Biochemist: The target is an OST-HTH/LOTUS domain-containing protein from Sphingomonadaceae, possibly just one domain of it: MKKPPTAAVPLIRTALAQLDDLDSWHSLGAVGSRLNVLLSDFDPRTYGCSKLLSLIEKSGAFNVRRDDLRVYIRPKKD

The starting binder is a nanobody, numbered sequentially along its chain: QVQLVESGGGSVQAGGSLRLSCVASGDIDSIEAMGWFRQAPGKEREGVAALYPESGKTYYADSVKGRFTVSLDNAKNTVYLQMNSLKPEDTALYYCAAVLKSDNSEFYIDNVDYWGQGTQVTVSA

Modelled complex:
Amino acid sequence: MKKPPTAAVPLIRTALAQLDDLDSWHSLGAVGSRLNVLLSDFDPRTYGCSKLLSLIEKSGAFNVRRDDLRVYIRPKKD
Amino acid sequence: QVQLVESGGGSVQAGGSLRLSCVASGDIDSIEAMGWFRQAPGKEREGVAALYPESGKTYYADSVKGRFTVSLDNAKNTVYLQMNSLKPEDTALYYCAAVLKSDNSEFYIDNVDYWGQGTQVTVSA
């Protein structure tokens, strides 16, 4: 049974905090790598998504910035 | 599976032109977007240009707008990068990349499903 995308938010927030500052922009690649460290079997498909970016966007909890075909994320405020 | 093979790299003096080619083979119907990244020595790989075959939509990095053109030959399953007015800072290993159809098929570095081997472009002052 798949989990809703919002269920991934605590894990993603933990990954962001471990990279640097929770409120900083982090590259999607760095977040993905950190998620795999936190949970070796992490897979967006657990949450009904095929790609990490889809999961992040559907969770509704993160801002997404795109620059020169690279993606950065950080938590939304409030 | 998809294979991407680049060609057309080489050495040129500043102001010159080169055209890179990337031939796609295998499950090409699964491809949503194709394009080019480049990596200069000591730098991270950066996006250059992208093309979405079905819509014809294209994207360019600000550093190459007006100088580079990405195009597609559907009959040959080949994506081209026409590079004009080349500068020494364009020197890099250029990679063809493909993103497959999925719930997020945007052409960005972490979403790339298949990479080519790279072709070297060297621009002399």

Where do they meet?

Structural biologist: The target offers Leu28, Gly29, Leu53 and Ser54 in helices, Arg66, Arg70 and Val71 in strands, and Cys49, Ser50, Lys51, Asp68 and Leu69 in loops. The binder engages them mainly through CDR3. All structures and outcomes here are model predictions, and experiments might disagree. Each candidate mutates the template, meaning the best binder so far, and the contact partners we name are the target's.

Biochemist: In CDR3, Asn104 rests against Lys51 and Leu53, and Ile109 makes a backbone hydrogen bond with Leu69. Is N104I/I109E good or bad for binding?

Structural biologist: Bad, by prediction. No reliable pose emerges. Losing a polar group or adding a charge beside hydrophobic Leu69 could be responsible.

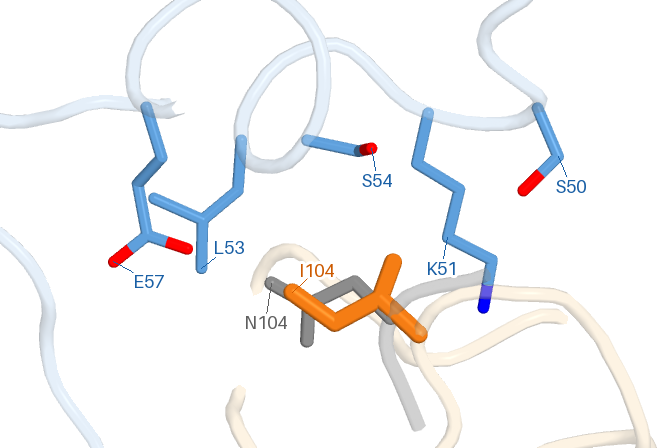
N104I near target Lys51 and Leu53, with the old side chain gray, the new one orange and target residues blue. Here and below, any dashes link polar atoms that lie close in one sampled model; a bond that most other predictions lack is treated as absent in the text.

Biochemist: Phe107 leans on Leu69. After N104G/F107Y, how well does the nanobody bind?

Structural biologist: Probably less well, with its placement uncertain. Glycine may loosen the loop, or tyrosine's hydroxyl may suit the leucine poorly.

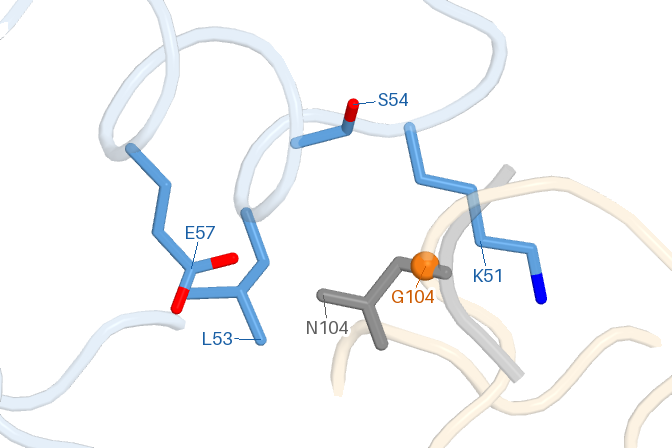
N104G near target Lys51 and Leu53.

Biochemist: Pro53, in CDR2, has no steady contact. Does P53I improve binding, or is it a liability?

Structural biologist: It improves predicted binding and becomes the template. Isoleucine makes no steady contact either, while binder Asp110 gains packing on Gly29 and binder Asn111 loses its backbone hydrogen bond to Lys51. The benefit is presumably indirect.

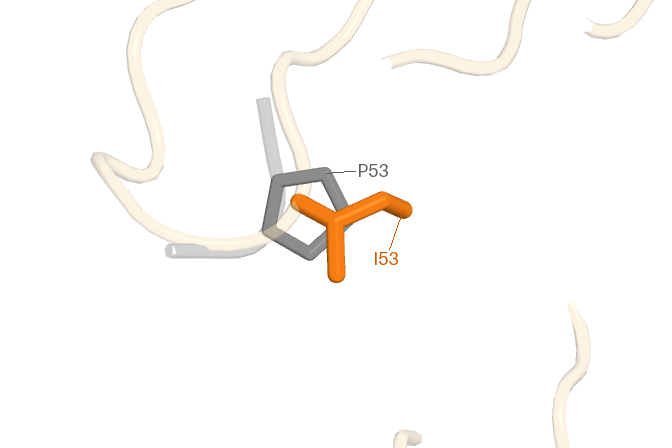
P53I, with no target residue close enough to draw.

Biochemist: In CDR3, Glu106 forms a salt bridge with Arg66, Tyr108 covers Leu28, Leu53, Leu69 and Val71, and Asn111 hydrogen-bonds to Lys51. Is E106I/Y108F/N111D a stronger or weaker binder than the template?

Structural biologist: Much weaker, the model says, and it finds no convincing pose. Isoleucine cannot form the salt bridge, though any of the three could contribute.

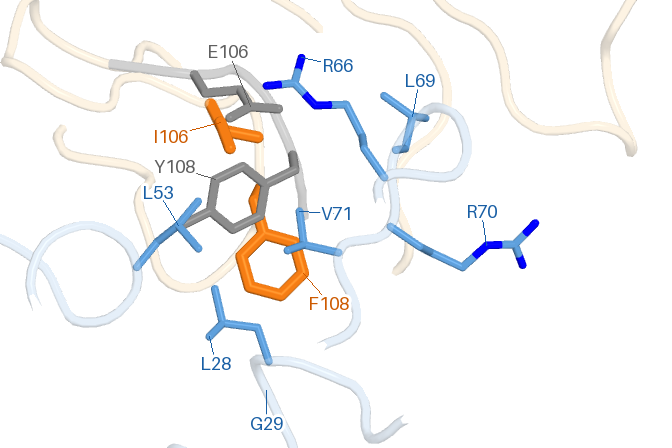
Y108F and E106I near target Leu53, Arg66 and Leu69.

Biochemist: Does N104G/E106D/Y108F, at positions already discussed, weaken or strengthen the association?

Structural biologist: It is predicted to weaken it greatly, leaving no trustworthy arrangement. Aspartate keeps the charge but may fall short of Arg66; the other mutations cloud that reading.

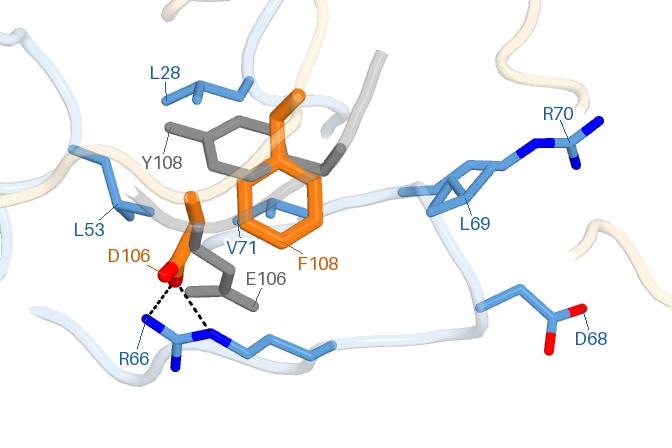
Y108F and E106D near target Leu53, Arg66 and Leu69.

Biochemist: And E106I alone, replacing Arg66's partner: good or bad?

Structural biologist: Very bad in the prediction. This mutation suffices to lose a dependable pose, suggesting that the charge pair anchors the loop.

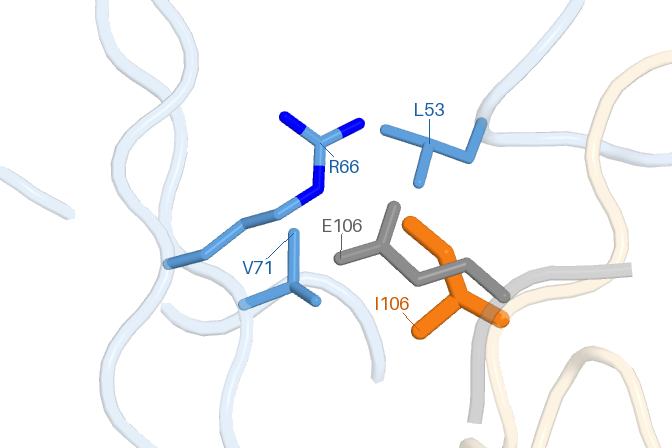
E106I near target Arg66.

Biochemist: Beside Tyr108 on its hydrophobic patch, Asp110 touches Leu28 and hydrogen-bonds to Gly29's backbone. How well does Y108E/D110W bind?

Structural biologist: Probably far less well, and the docking is unresolved. A charge among leucines and a bulky ring against the helix both look costly.

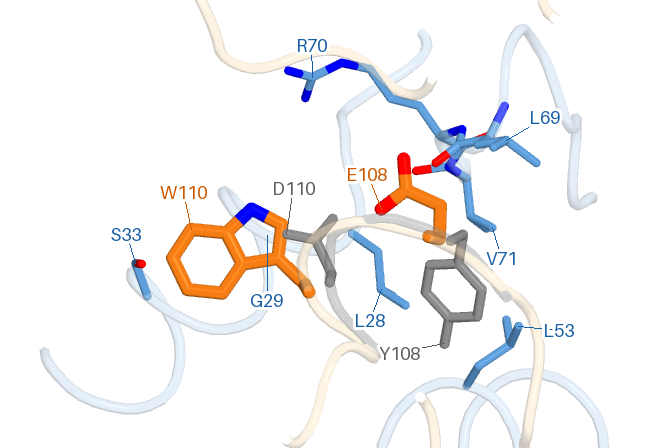
D110W and Y108E overlaid on the template's pose, near target Leu28, Gly29 and Leu69.

Biochemist: Glu54, in CDR2, has no steady contact. Is E54G/Y108V, which also changes the residue covering that patch, an improvement or a liability?

Structural biologist: A predicted improvement, and the new template. Gly54 makes no steady contact, and Val108 reaches only Leu69 and Val71. Binder Asn104 gains packing on Ser54 and a hydrogen bond to Glu57, although binder Asp110 and Asn111 each lose a contact. The loop may reseat, but neither mutation can be credited alone.

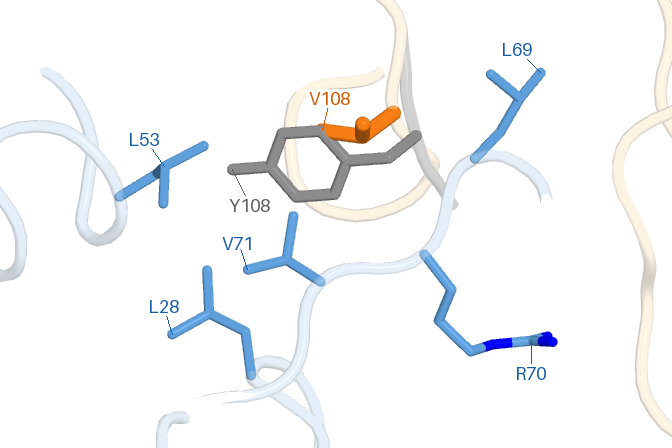
Y108V near target Leu69 and Val71.

Biochemist: Phe107 lies on Leu69, Asn111 contacts Lys51, and CDR3's Asp113 makes a salt bridge with that lysine. Is F107L/N111D/D113Y stronger or weaker?

Structural biologist: Far weaker, as modelled, with no clear binding mode. Perhaps the new aspartate cannot replace the lost salt bridge, or leucine covers Leu69 less well.

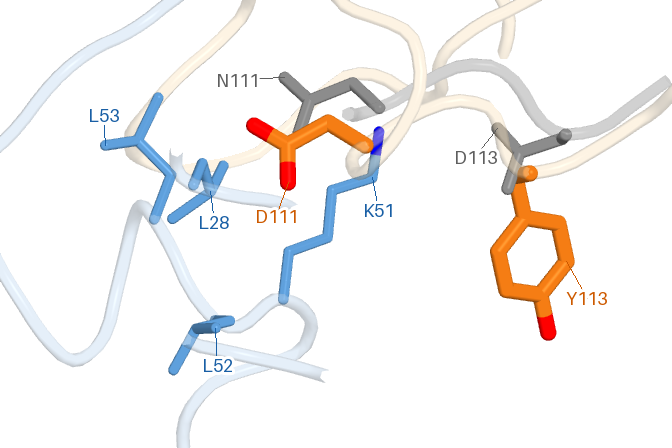
N111D and D113Y near target Lys51.

Biochemist: CDR3's Asp103 hydrogen-bonds to Ser50, Ser54 and the backbone of Ser50 and Lys51. Glu106 pairs with Arg66, and Asp110 now bonds to the backbone of Gly29 and Val71. Does D103N/E106Y/D110Y weaken or strengthen the association?

Structural biologist: It weakens it sharply in the model, and no pose is credible. Three carboxylates go at once, and losing Glu106 might be enough.

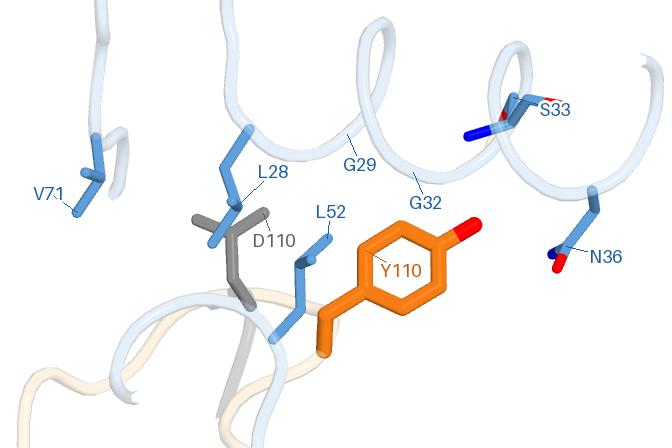
D110Y near target Leu28, Gly29 and Val71.

Biochemist: CDR2's Tyr59 hydrogen-bonds to Asp68 and touches Leu69, while Val108 sits on Leu69 and Val71. Good or bad: Y59R/V108L?

Structural biologist: Very bad, computationally. Leu108 adds contact with Arg70, but Arg59 only grazes Leu69 and forms no salt bridge with Asp68. Binder Asp62 approaches that like charge, and binder Asn104 loses Leu53, Ser54 and Glu57. The binder may have shifted unfavorably.

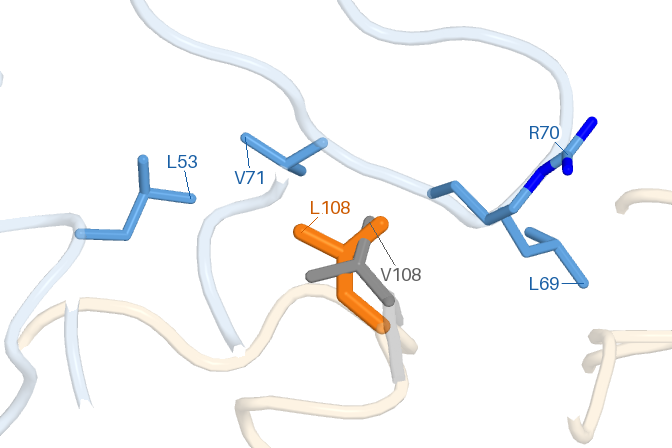
V108L near target Leu69, Arg70 and Val71.

Biochemist: How well does Y59W/N104T bind, given Tyr59's hold on Asp68 and Leu69, and Asn104's on Lys51, Leu53, Ser54 and Glu57?

Structural biologist: Probably about as well as before, so the template stays. Trp59 lies against Asp68 and Leu69, and Thr104 against Lys51 and Ser54. Binder Asp103 trades its bond to Lys51's backbone for a salt bridge with Lys58, and binder Ser102 bonds to Ser50. Gains and losses seem to cancel.

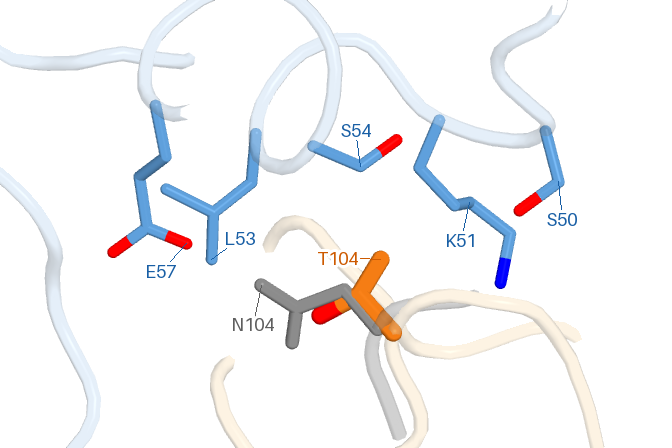
N104T near target Lys51 and Ser54.

Biochemist: CDR3's Ser102 brushes Ser50 and Lys51, Phe107 meets Leu69, and Asp110 bonds to target backbone. Is S102I/F107E/D110R an improvement or a liability?

Structural biologist: A major predicted liability, without a settled pose. Glutamate is a poor partner for leucine, and arginine cannot accept hydrogen bonds as aspartate does; either might matter.

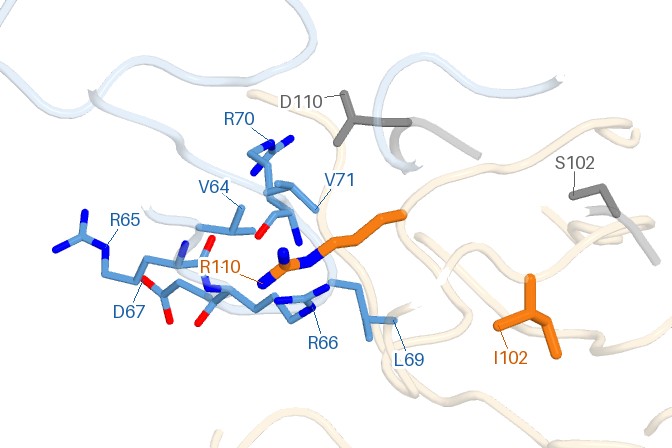
D110R and S102I overlaid on the template's pose, with target Arg66, Leu69 and Arg70.

Biochemist: Phe107 and Ile109 both engage Leu69, and Ile109 now also touches Arg70. Is F107Q/I109Y stronger or weaker?

Structural biologist: It is expected to be much weaker, and its position is undetermined. Glutamine gives up hydrophobic surface, and tyrosine could crowd the backbone pairing.

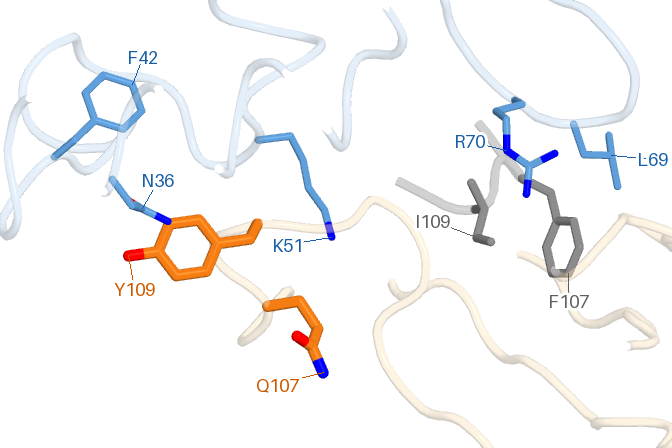
I109Y and F107Q overlaid on the template's pose, near target Leu69 and Arg70.

Biochemist: Tyr59 bonds to Asp68, Glu106 to Arg66 and Asn111 to Lys51. Does Y59L/E106Y/N111F weaken or strengthen the association?

Structural biologist: It weakens it severely in the prediction, with no reliable complex. That fits the other Glu106 replacements, though two more polar side chains are lost too.

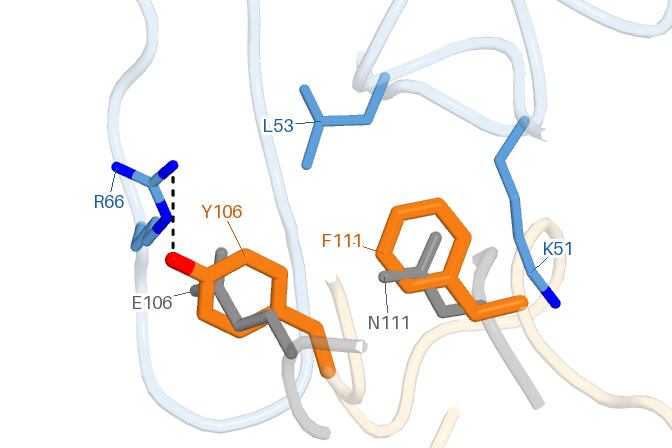
E106Y and N111F near target Arg66 and Lys51.

Biochemist: Is Y59N alone, changing the neighbor of Asp68 and Leu69, good or bad?

Structural biologist: Bad, the model says. Asn59 still touches Leu69 but loses the bond to Asp68, which binder Asp62 approaches. Binder Phe107 and Ile109 both lose their hold on Leu69, so tyrosine may help seat CDR3 in this template.

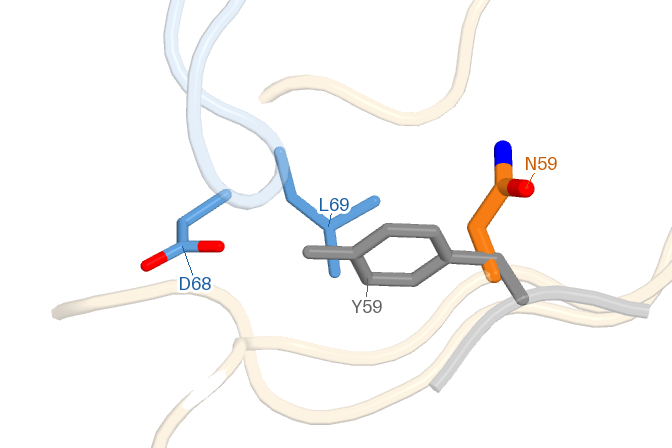
Y59N near target Asp68 and Leu69.

Biochemist: Asp103 bonds around Ser50, and Asp110 to Gly29 and Val71. After D103N/D110E, how well does it bind?

Structural biologist: Probably far less well, with no convincing placement. These changes are conservative, so charge at 103 or length at 110 may be tightly constrained.

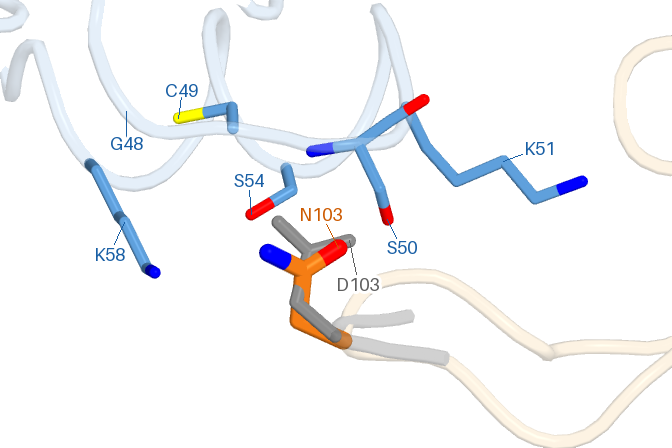
D103N overlaid on the template's pose, near target Ser50, Lys51 and Ser54.

Biochemist: Does D103Q/V108Y/D113W help or hurt, replacing Asp103 by Ser50, Val108 on Leu69 and Val71, and Asp113 by Lys51?

Structural biologist: It is predicted to hurt badly, and the pose is indeterminate. Removing two acids around Lys51 is a plausible cause, though neither is isolated.

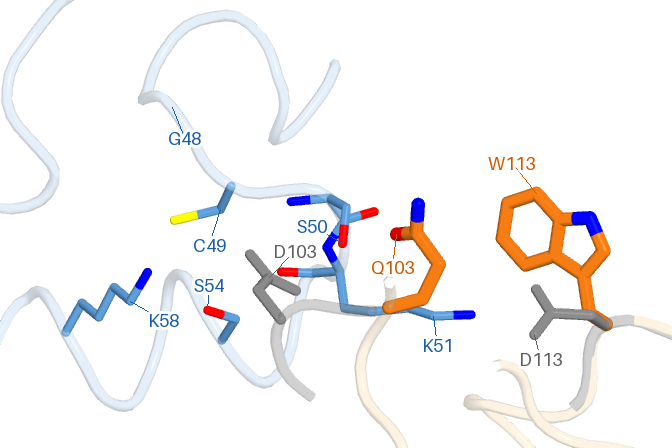
D103Q and D113W overlaid on the template's pose, near target Ser50 and Lys51.

Biochemist: Tyr59 contacts Asp68 and Leu69, Asn104 contacts Lys51, Leu53, Ser54 and Glu57, and Val108 contacts Leu69 and Val71. Is Y59N/N104D/V108Y stronger or weaker?

Structural biologist: Stronger, by prediction, and it becomes the template. Tyr108 spans Leu28, Leu53, Leu69, Arg70 and Val71. Asp104 lies against Lys51 and Leu53 without a salt bridge, and Asn59 touches Leu69. Binder Asp110 regains packing on Gly29, though binder Asp62 sits near Asp68. Since Y59N was unfavorable alone, broader packing or extra negative charge near Lys51 may compensate.

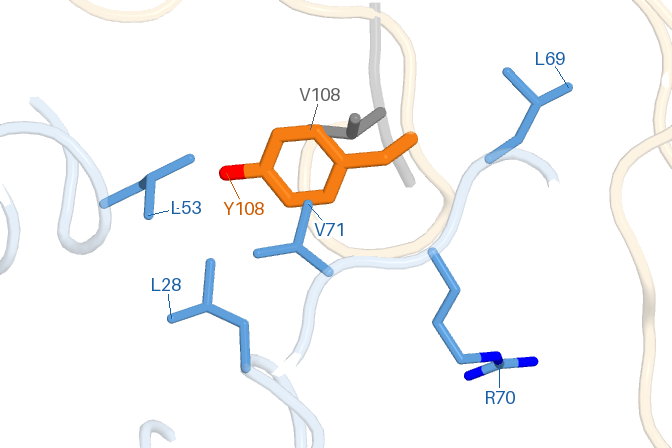
V108Y near target Leu28, Leu53, Leu69, Arg70 and Val71.

Biochemist: Which design is best overall?

Structural biologist: That one, with a confident interface and far better predicted binding than the start. It carries P53I/E54G/Y59N/N104D, with Tyr108 restored: QVQLVESGGGSVQAGGSLRLSCVASGDIDSIEAMGWFRQAPGKEREGVAALYIGSGKTNYADSVKGRFTVSLDNAKNTVYLQMNSLKPEDTALYYCAAVLKSDDSEFYIDNVDYWGQGTQVTVSA

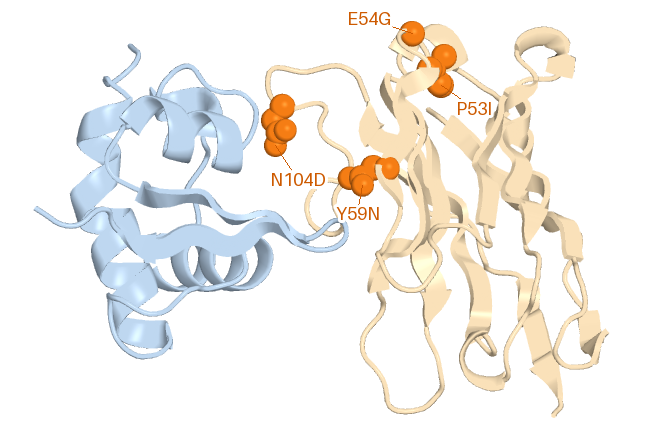
The final complex, target pale blue and binder pale orange, with side chains that differ from the start as orange spheres.

Biochemist: What does this target want from a binder?

Structural biologist: The predictions favor an acidic CDR3 with a hydrophobic center. The clearest case is binder Glu106, paired with target Arg66. They also favor keeping binder Asp103 at target Ser50 and Ser54, binder Asp110 at target Gly29, and binder Asn111 and Asp113 at target Lys51, although these were only changed in combination.

On the hydrophobic patch, the favored binder has Phe107 against target Leu69, Ile109 pairing with its backbone, and Tyr108 across the leucines and Val71, where valine can also serve. Small polar or acidic residues fit binder position 104, position 59 depends on context, and CDR2 changes outside the interface can help. The predictions argue against removing the established acids, swapping them for bulky residues, or putting charges on the hydrophobic patch.